Interviewer: How does a nanobody grip a surface where acidic side chains, which favor water or polar partners, lie beside greasy ones that favor burial? That is the problem at this site on a DUF3006 domain-containing protein from Alkalibacterium.

The target sequence is: MYAVLEEIENNLATLVLDTKDTPIIVPVTELPQPYQKGDVFVVEKRDQQWVVVSIDRDEKQKRLNENKSKRERLLKRSRRNESDS

The starting nanobody is: QVQLVESGGGLVQPGGSLRLSCAASGFTFSRSHMNWYRQVPGQGLEWVTSILSSGRTFYADSVKGRFTVSRDNPKSTVSLQMNSLKPEDTGVYYCMAILPGRTLEYHWGQGTQVTVSS

Predicted starting complex, target first:
């Protein structure tokens, strides 16, 4: 299951699950280093606790590429609309 | 000594409202993440809502739009406004604090009973 690192405060990391708007709070010492906001992690629920298994840099890059492509299509559409006016 | 004391529970009819409060002491409240959980009869402990030290909030799907969590750092309190209550909201509501550190410190209150019944 994937979760995204969204906030770091007071040595606590907030990961948010892809499938739910559910926070997972872990100490930053449980995160593979280096880490930064926006990183994608594999998490598992073990014995009713969330555990950070690994960081997935390929999945992060895939999502960044997908978002970049969507933004570029929107910008091209917006420029065409402005030239028509 | 860390203490969390919940209050504001009671009996209410469906569609009614309650406001829960959790008074915290013994730690730096402004640096903590605060949470509400509930124990529903015949089920395990269920996460309801969280409010981070930054003020960012999260809600379980079952309570979104009906419940509002807030915090008052000067008073070291977290509150849960519960509107449009349903019988399935019946349970014991617990306040839980996550304190910063090298390892997680979890502290739980004693709970307050909420009963939604006609």
């Amino acid at each position: 299951m994937y979760a995204v690192l969204e906030e770091i405060e007071n040595n606590l990391a907030t990961l948010v699950l892809d499938t739910k708007d559910t926070p997972i709070i872990v100490p930053v010492t449980e995160l593979p280093q280096p880490y930064q906001k926006g990183d994608v992690f594999v998490v598992e629920k073990r014995d009713q606790q969330w555990v950070v298994v690994s960081i997935d840099r390929d999945e992060k890059q895939k999502r960044l590429n997908e978002n970049k492509s969507k933004r570029e299509r929107l910008l091209k559409r917006s420029r065409r609309n402005e030239s028509d006016s | 000594q860390v203490q969390l004391v919940e209050s504001g529970g009671g009996l209410v009819q469906p569609g009614g409202s309650l406001r829960l409060s959790c008074a915290a002491s013994g730690f730096t409240f402004s640096r903590s993440h605060m949470n509400w959980y509930r124990q529903v009869p015949g089920q395990g402990l269920e996460w309801v809502t969280s409010i981070l030290s930054s003020g960012r909030t999260f809600y379980a799907d079952s309570v979104k739009g009906r419940f509002t969590v807030s915090r008052d750092n000067p008073k070291s309190t977290v509150s849960l406004q519960m509107n449009s209550l349903k019988p399935e909201d019946t349970g014991v509501y617990y306040c839980m604090a996550i304190l910063p550190g090298r390892t997680l410190e979890y502290h739980w209150g004693q709970g307050t009973q909420v009963t939604v019944s006609s």

Designer: The site spans strands and loops, with the target's E6, E7 and E9 supplying negative charge and its L12, V16 and I25 offering nonpolar surface. Nothing here is measured in a lab: structures and outcomes alike are computed predictions. Each variant is made from, and compared with, the best design so far, called the baseline. Numbering is sequential along each chain and follows no antibody scheme.

Interviewer: What does I98E, in the binder's CDR3, do?

Designer: Predicted affinity falls sharply. I98 rests against the target's I25, and with glutamate there is no reliable bound arrangement to inspect. The likely cost is putting a charge against a nonpolar side chain. The starting design remains the baseline.

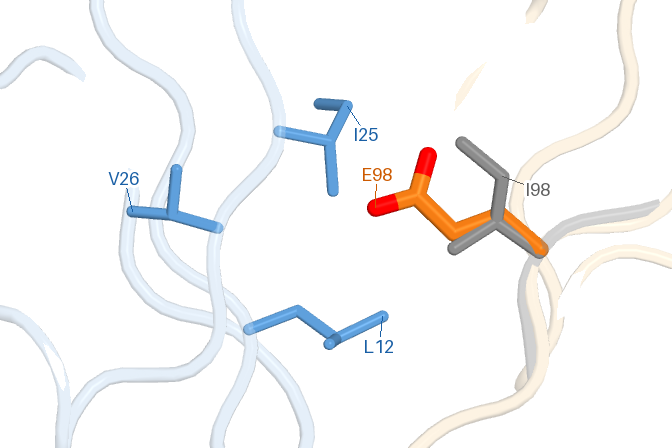
I98E laid onto the earlier design's pose, with the old side chain gray, the new one orange and target L12, I25 and V26 blue. Throughout, dashed lines are the polar contacts of just the one model drawn; only those that persist from model to model count as bonds in the text.

Interviewer: And H33F, in CDR1?

Designer: That is a predicted gain, and it becomes the baseline. Histidine touches target E9 and I25; phenylalanine keeps both and adds L12, suggesting that a less polar ring suits this patch. Elsewhere, binder W47 picks up target D21, and binder L52 picks up E7 and E9. Some contacts go, including a backbone hydrogen bond between binder R102 and target T29.

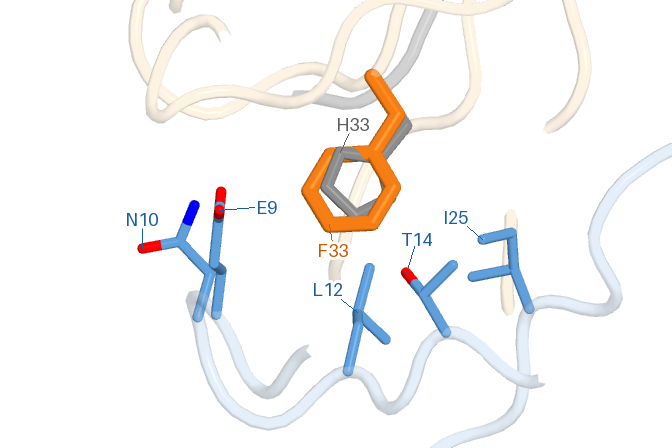
H33F with target E9, N10, L12, T14 and I25.

Interviewer: How does S54R in CDR2 fare?

Designer: Predicted affinity rises, so R54 is carried forward. The backbone hydrogen bond to target E9 stays, while serine's additional hydrogen bond gives way to packing against that residue. A positive charge probably suits the acidic surroundings, although no salt bridge appears for R54.

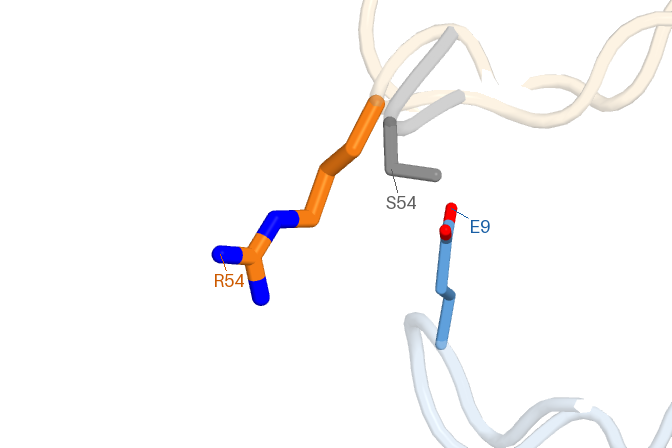
S54R beside target E9.

Interviewer: What about I98S and L104F together in CDR3?

Designer: The pair brings a large predicted loss and is dropped. In the baseline, I98 meets target I25, and L104 lies against target L12, I25 and P27. The variant cannot be placed on the target with confidence. Serine may remove nonpolar contact and phenylalanine may crowd the patch, but their effects cannot be separated.

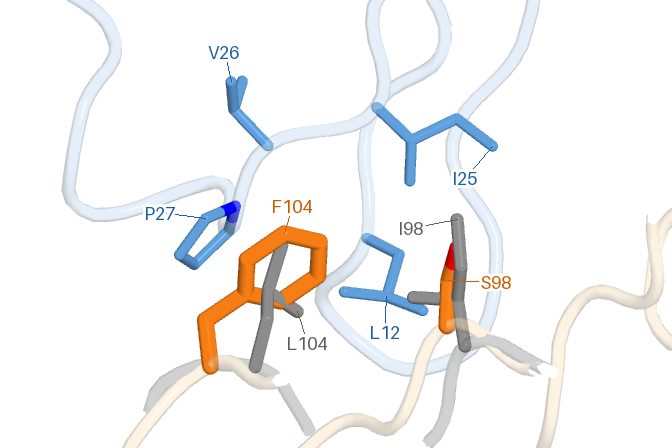
I98S and L104F with target L12, I25, V26 and P27.

Interviewer: What happens with F33I?

Designer: It is predicted to be harmless, with no clear gain, so F33 stays. Isoleucine retains target L12 and I25 but gives up E9. This suggests that covering the two nonpolar residues matters more than having an aromatic ring.

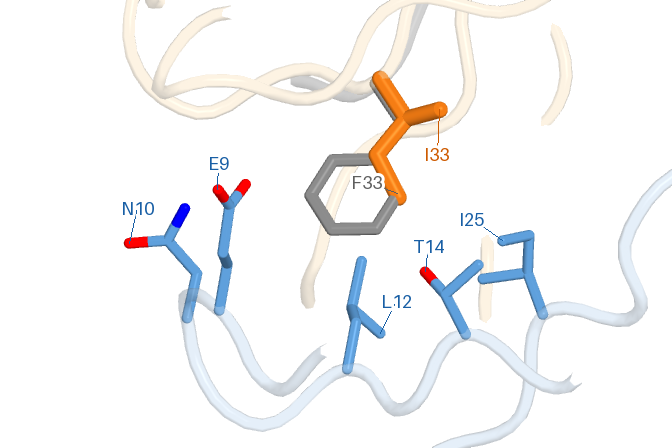
F33I among target E9, N10, L12, T14 and I25.

Interviewer: And F33R combined with P100D, in CDR3?

Designer: Predicted affinity falls steeply, and neither mutation is kept. F33 normally covers target E9, L12 and I25, while P100 touches target N10 and L12. No dependable complex emerges for the variant. Both mutations bring charge toward L12, a plausible problem, but this variant cannot apportion the blame.

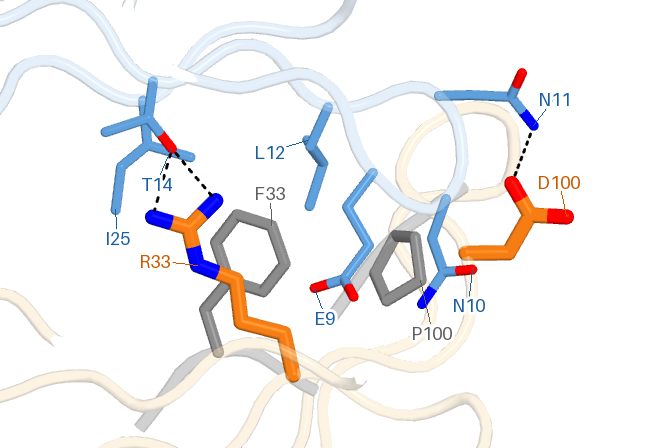
F33R and P100D with target E9, N10, N11, L12, T14 and I25.

Interviewer: What does R56N do in CDR2?

Designer: It is predicted to be very harmful. Arginine forms salt bridges with target E6 and E7 and a hydrogen bond to the backbone of E6. Asparagine, shorter and neutral, only grazes E7 and E9. Reach and positive charge both seem useful here, and R56 stays.

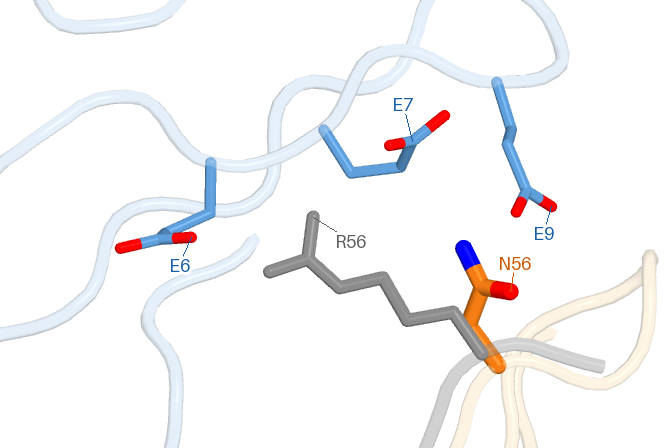
R56N near target E6, E7 and E9.

Interviewer: How about F58M, also in CDR2?

Designer: Predicted affinity falls, leaving the baseline unchanged. Methionine still meets target T14, V16 and P23, but loses phenylalanine's contact with E6. A broad, rigid ring probably spans this surface better than a flexible chain.

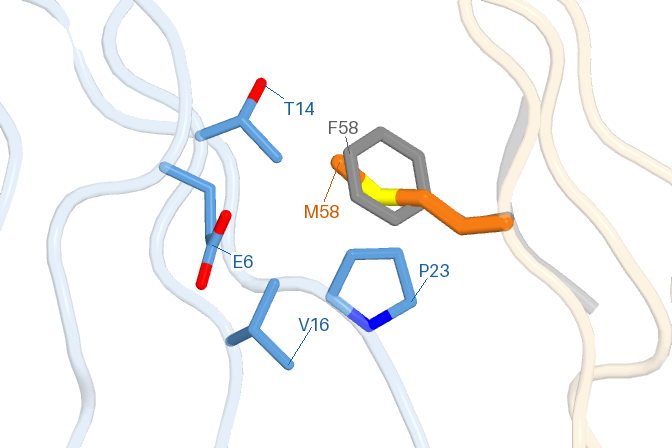
F58M with target E6, T14, V16 and P23.

Interviewer: What comes of P100L?

Designer: A predicted gain, and L100 joins the baseline. Proline touches target N10 and L12, whereas leucine reaches N11, L12 and P27. Its longer nonpolar side chain may fill the space by L12 and P27 better, even though binder L104 loses contact with target I25.

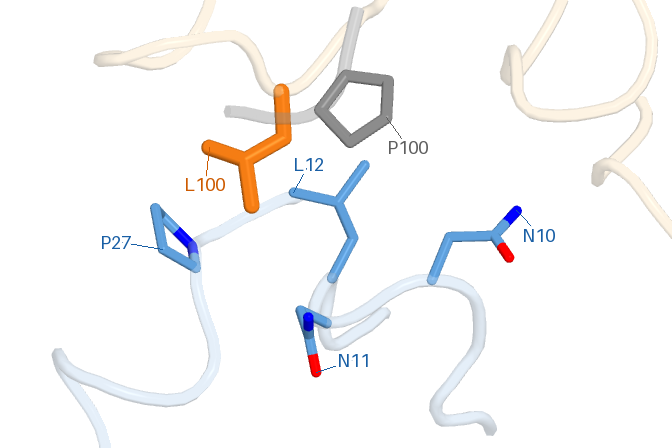
P100L with target N10, N11, L12 and P27.

Interviewer: What is the effect of F33D?

Designer: The predicted loss is large, so F33 is retained. Its ring sits against target E9, L12 and I25, and the aspartate variant has no trustworthy placement. A carboxylate there would presumably be repelled by E9 and poorly hydrated beside the other two.

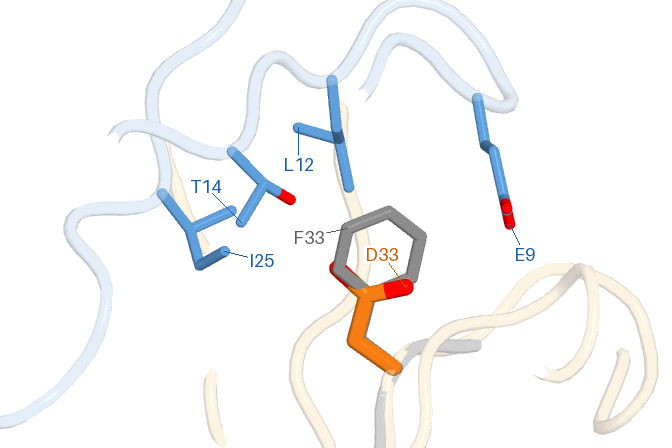
F33D laid onto the earlier design's pose, with target E9, L12, T14 and I25.

Interviewer: And L100D?

Designer: That mutation is predicted to be harmful and is not kept. Aspartate touches only target N10, giving up leucine's contacts with N11, L12 and P27. Binder L104 gains contact with P27, but that apparently cannot make up for a short, charged residue leaving the nonpolar patch.

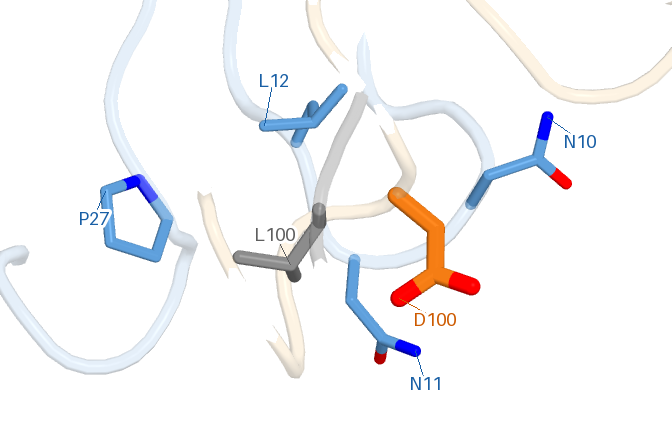
L100D beside target N10, N11, L12 and P27.

Interviewer: What does F33R do on its own?

Designer: Predicted affinity falls a long way, and the baseline stands. Arginine keeps target I25 and forms a hydrogen bond to T14, but loses E9 and L12, while binder L100 loses target P27. Added contacts from binder R56 and F58 do not rescue it. Position 33 seems to reject either charge, so F33R could have been enough to spoil the earlier pair, though the baseline differs.

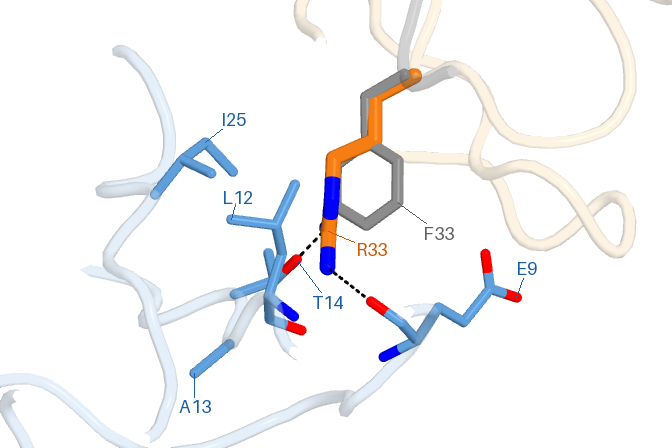
F33R with target E9, L12, A13, T14 and I25.

Interviewer: How does L52P in CDR2 turn out?

Designer: It gives a large predicted loss and is discarded. Leucine lies against target E7 and E9, while proline makes no consistent contact. Other contacts shift too: binder F33 trades target E9 and L12 for P23, and binder R56 gains a salt bridge to target D21. Proline restricts the backbone, so it may distort CDR2 and change how the binder sits.

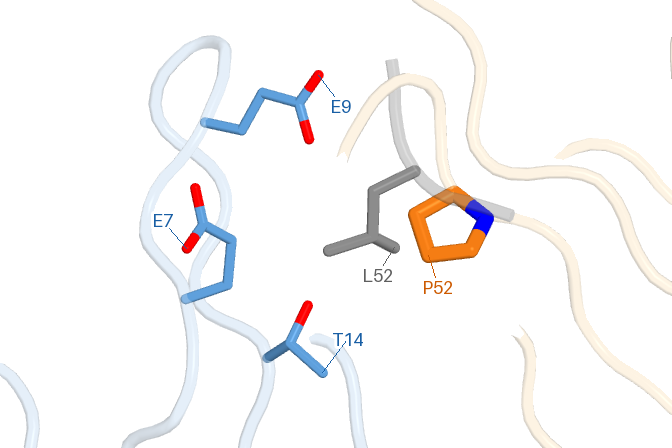
L52P near target E7, E9 and T14.

Interviewer: And its neighbor, with S53D?

Designer: Predicted affinity drops sharply, so S53 remains. Serine makes hydrogen bonds to target E9 and N10, including a backbone bond with E9. The variant yields no convincing bound structure. Replacing a small hydrogen bond donor with a negative charge probably breaks that network and repels E9.

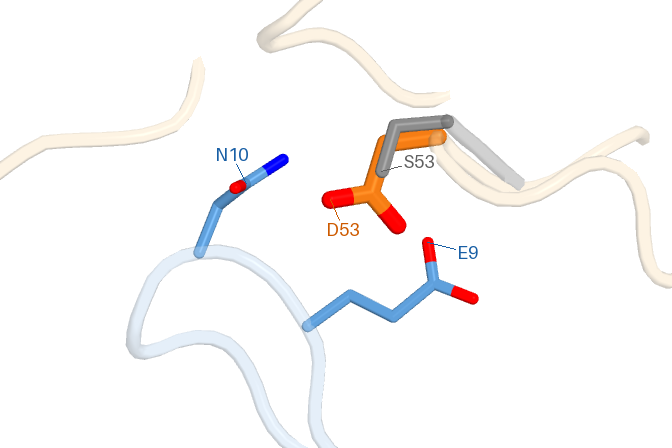
S53D laid onto the earlier design's pose, with target E9 and N10.

Interviewer: What about L100I?

Designer: It is predicted to be very harmful, and L100 stays. Isoleucine keeps target L12 but exchanges N11 and P27 for N10. Binder R31 stops packing against N10, while binder F58 and D61 gain target E6 and K20, respectively. Branching close to the backbone may fit poorly here, though the contacts do not explain why this costs more than aspartate.

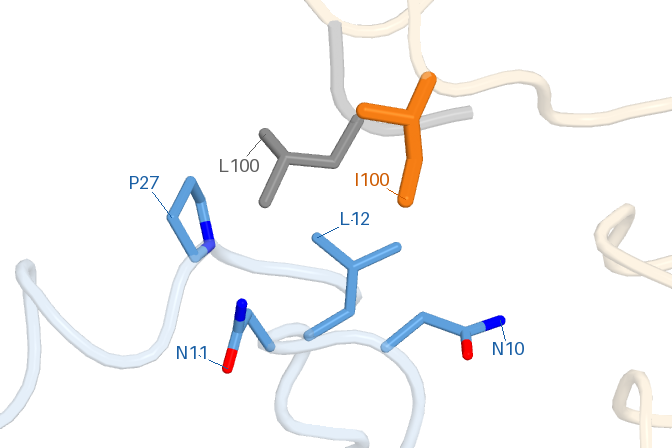
L100I among target N10, N11, L12 and P27.

Interviewer: What do S50M and F58Y do together in CDR2?

Designer: Predicted affinity rises, and both enter the baseline. Serine only brushes target P23, whereas methionine settles against P23 and I25. Tyrosine preserves the ring's contacts with target T14, V16 and P23, and adds packing and a hydrogen bond with E6. Fuller nonpolar coverage and the new hydroxyl could each help, but neither mutation is tested alone.

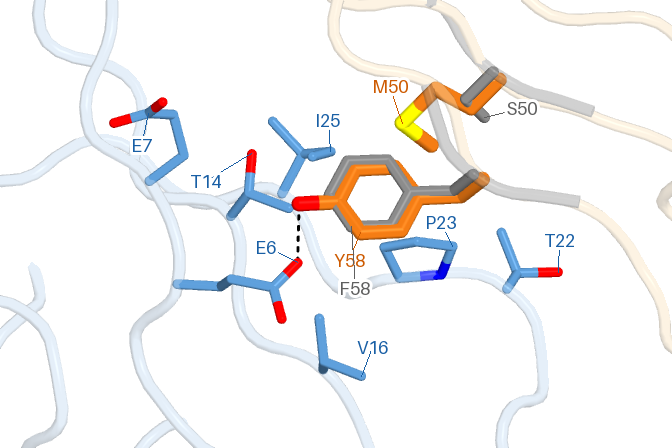
S50M and F58Y with target E6, E7, T14, V16, T22, P23 and I25.

Interviewer: How does L104S in CDR3 fare?

Designer: The predicted loss is large, so leucine is kept. L104 touches only target P27 in this baseline, yet with serine no reliable complex is predicted. That contact may be important, or leucine may also support the shape of CDR3; the contacts alone cannot say.

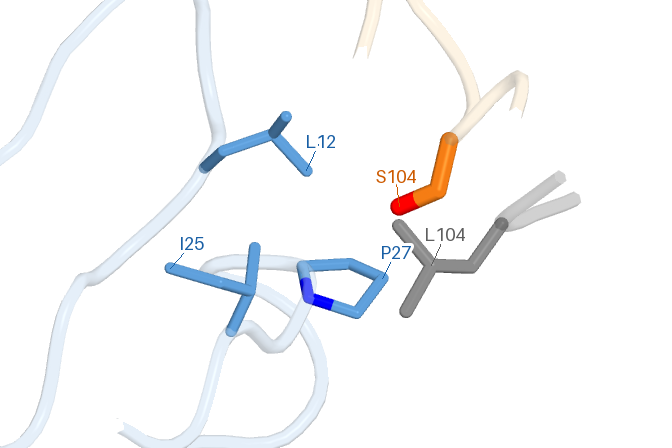
L104S with target L12, I25 and P27.

Interviewer: Which design is best overall?

Designer: The one carrying H33F, S50M, S54R, F58Y and P100L. It shows a large predicted gain over the start, and its interface is modelled with confidence.

Its sequence is: QVQLVESGGGLVQPGGSLRLSCAASGFTFSRSFMNWYRQVPGQGLEWVTMILSRGRTYYADSVKGRFTVSRDNPKSTVSLQMNSLKPEDTGVYYCMAILLGRTLEYHWGQGTQVTVSS

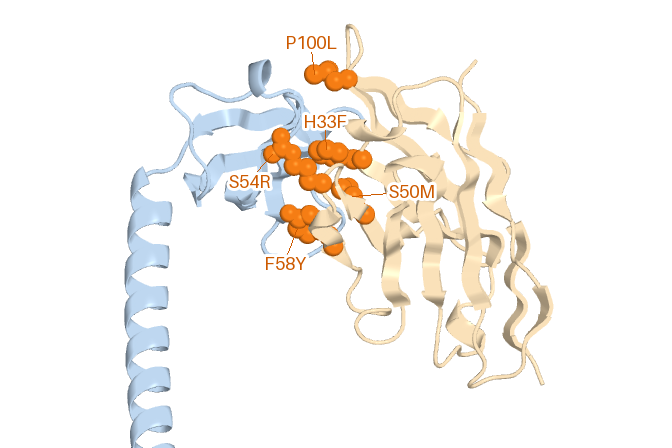
The whole final complex, with the target pale blue, the binder pale orange and the side chains that differ from the start as orange spheres.

Interviewer: So what does this target want from a binder?

Designer: Along the target's acidic and polar stretch, the predictions favor hydrogen bond donors and well-placed positive charge. Binder R56 pairs with target E6 and E7, the small S53 bonds to E9 and N10, and R54 lies against E9. Binder L52 packs beside E7 and E9. An aromatic ring is favored at binder position 58, where tyrosine spans target T14, V16 and P23 and bonds to E6. Binder R31 meets target N10, and framework W47 meets target D21, T22 and P23, though no variant tests either.

Over the target's L12, I25 and P27, the predictions favor nonpolar side chains of suitable shape: phenylalanine or isoleucine at binder position 33, isoleucine at 98, and leucine at 100 and 104. Methionine at 50 extends that coverage and is favored in combination with Y58.

They disfavor either charge at 33, acidic residues at 53, 98 and 100, proline at 52, and shrinking R56 or L104 to a small, neutral polar residue. Even isoleucine for leucine at 100 is predicted to be costly, so a side chain needs to match the local shape as well as the local chemistry.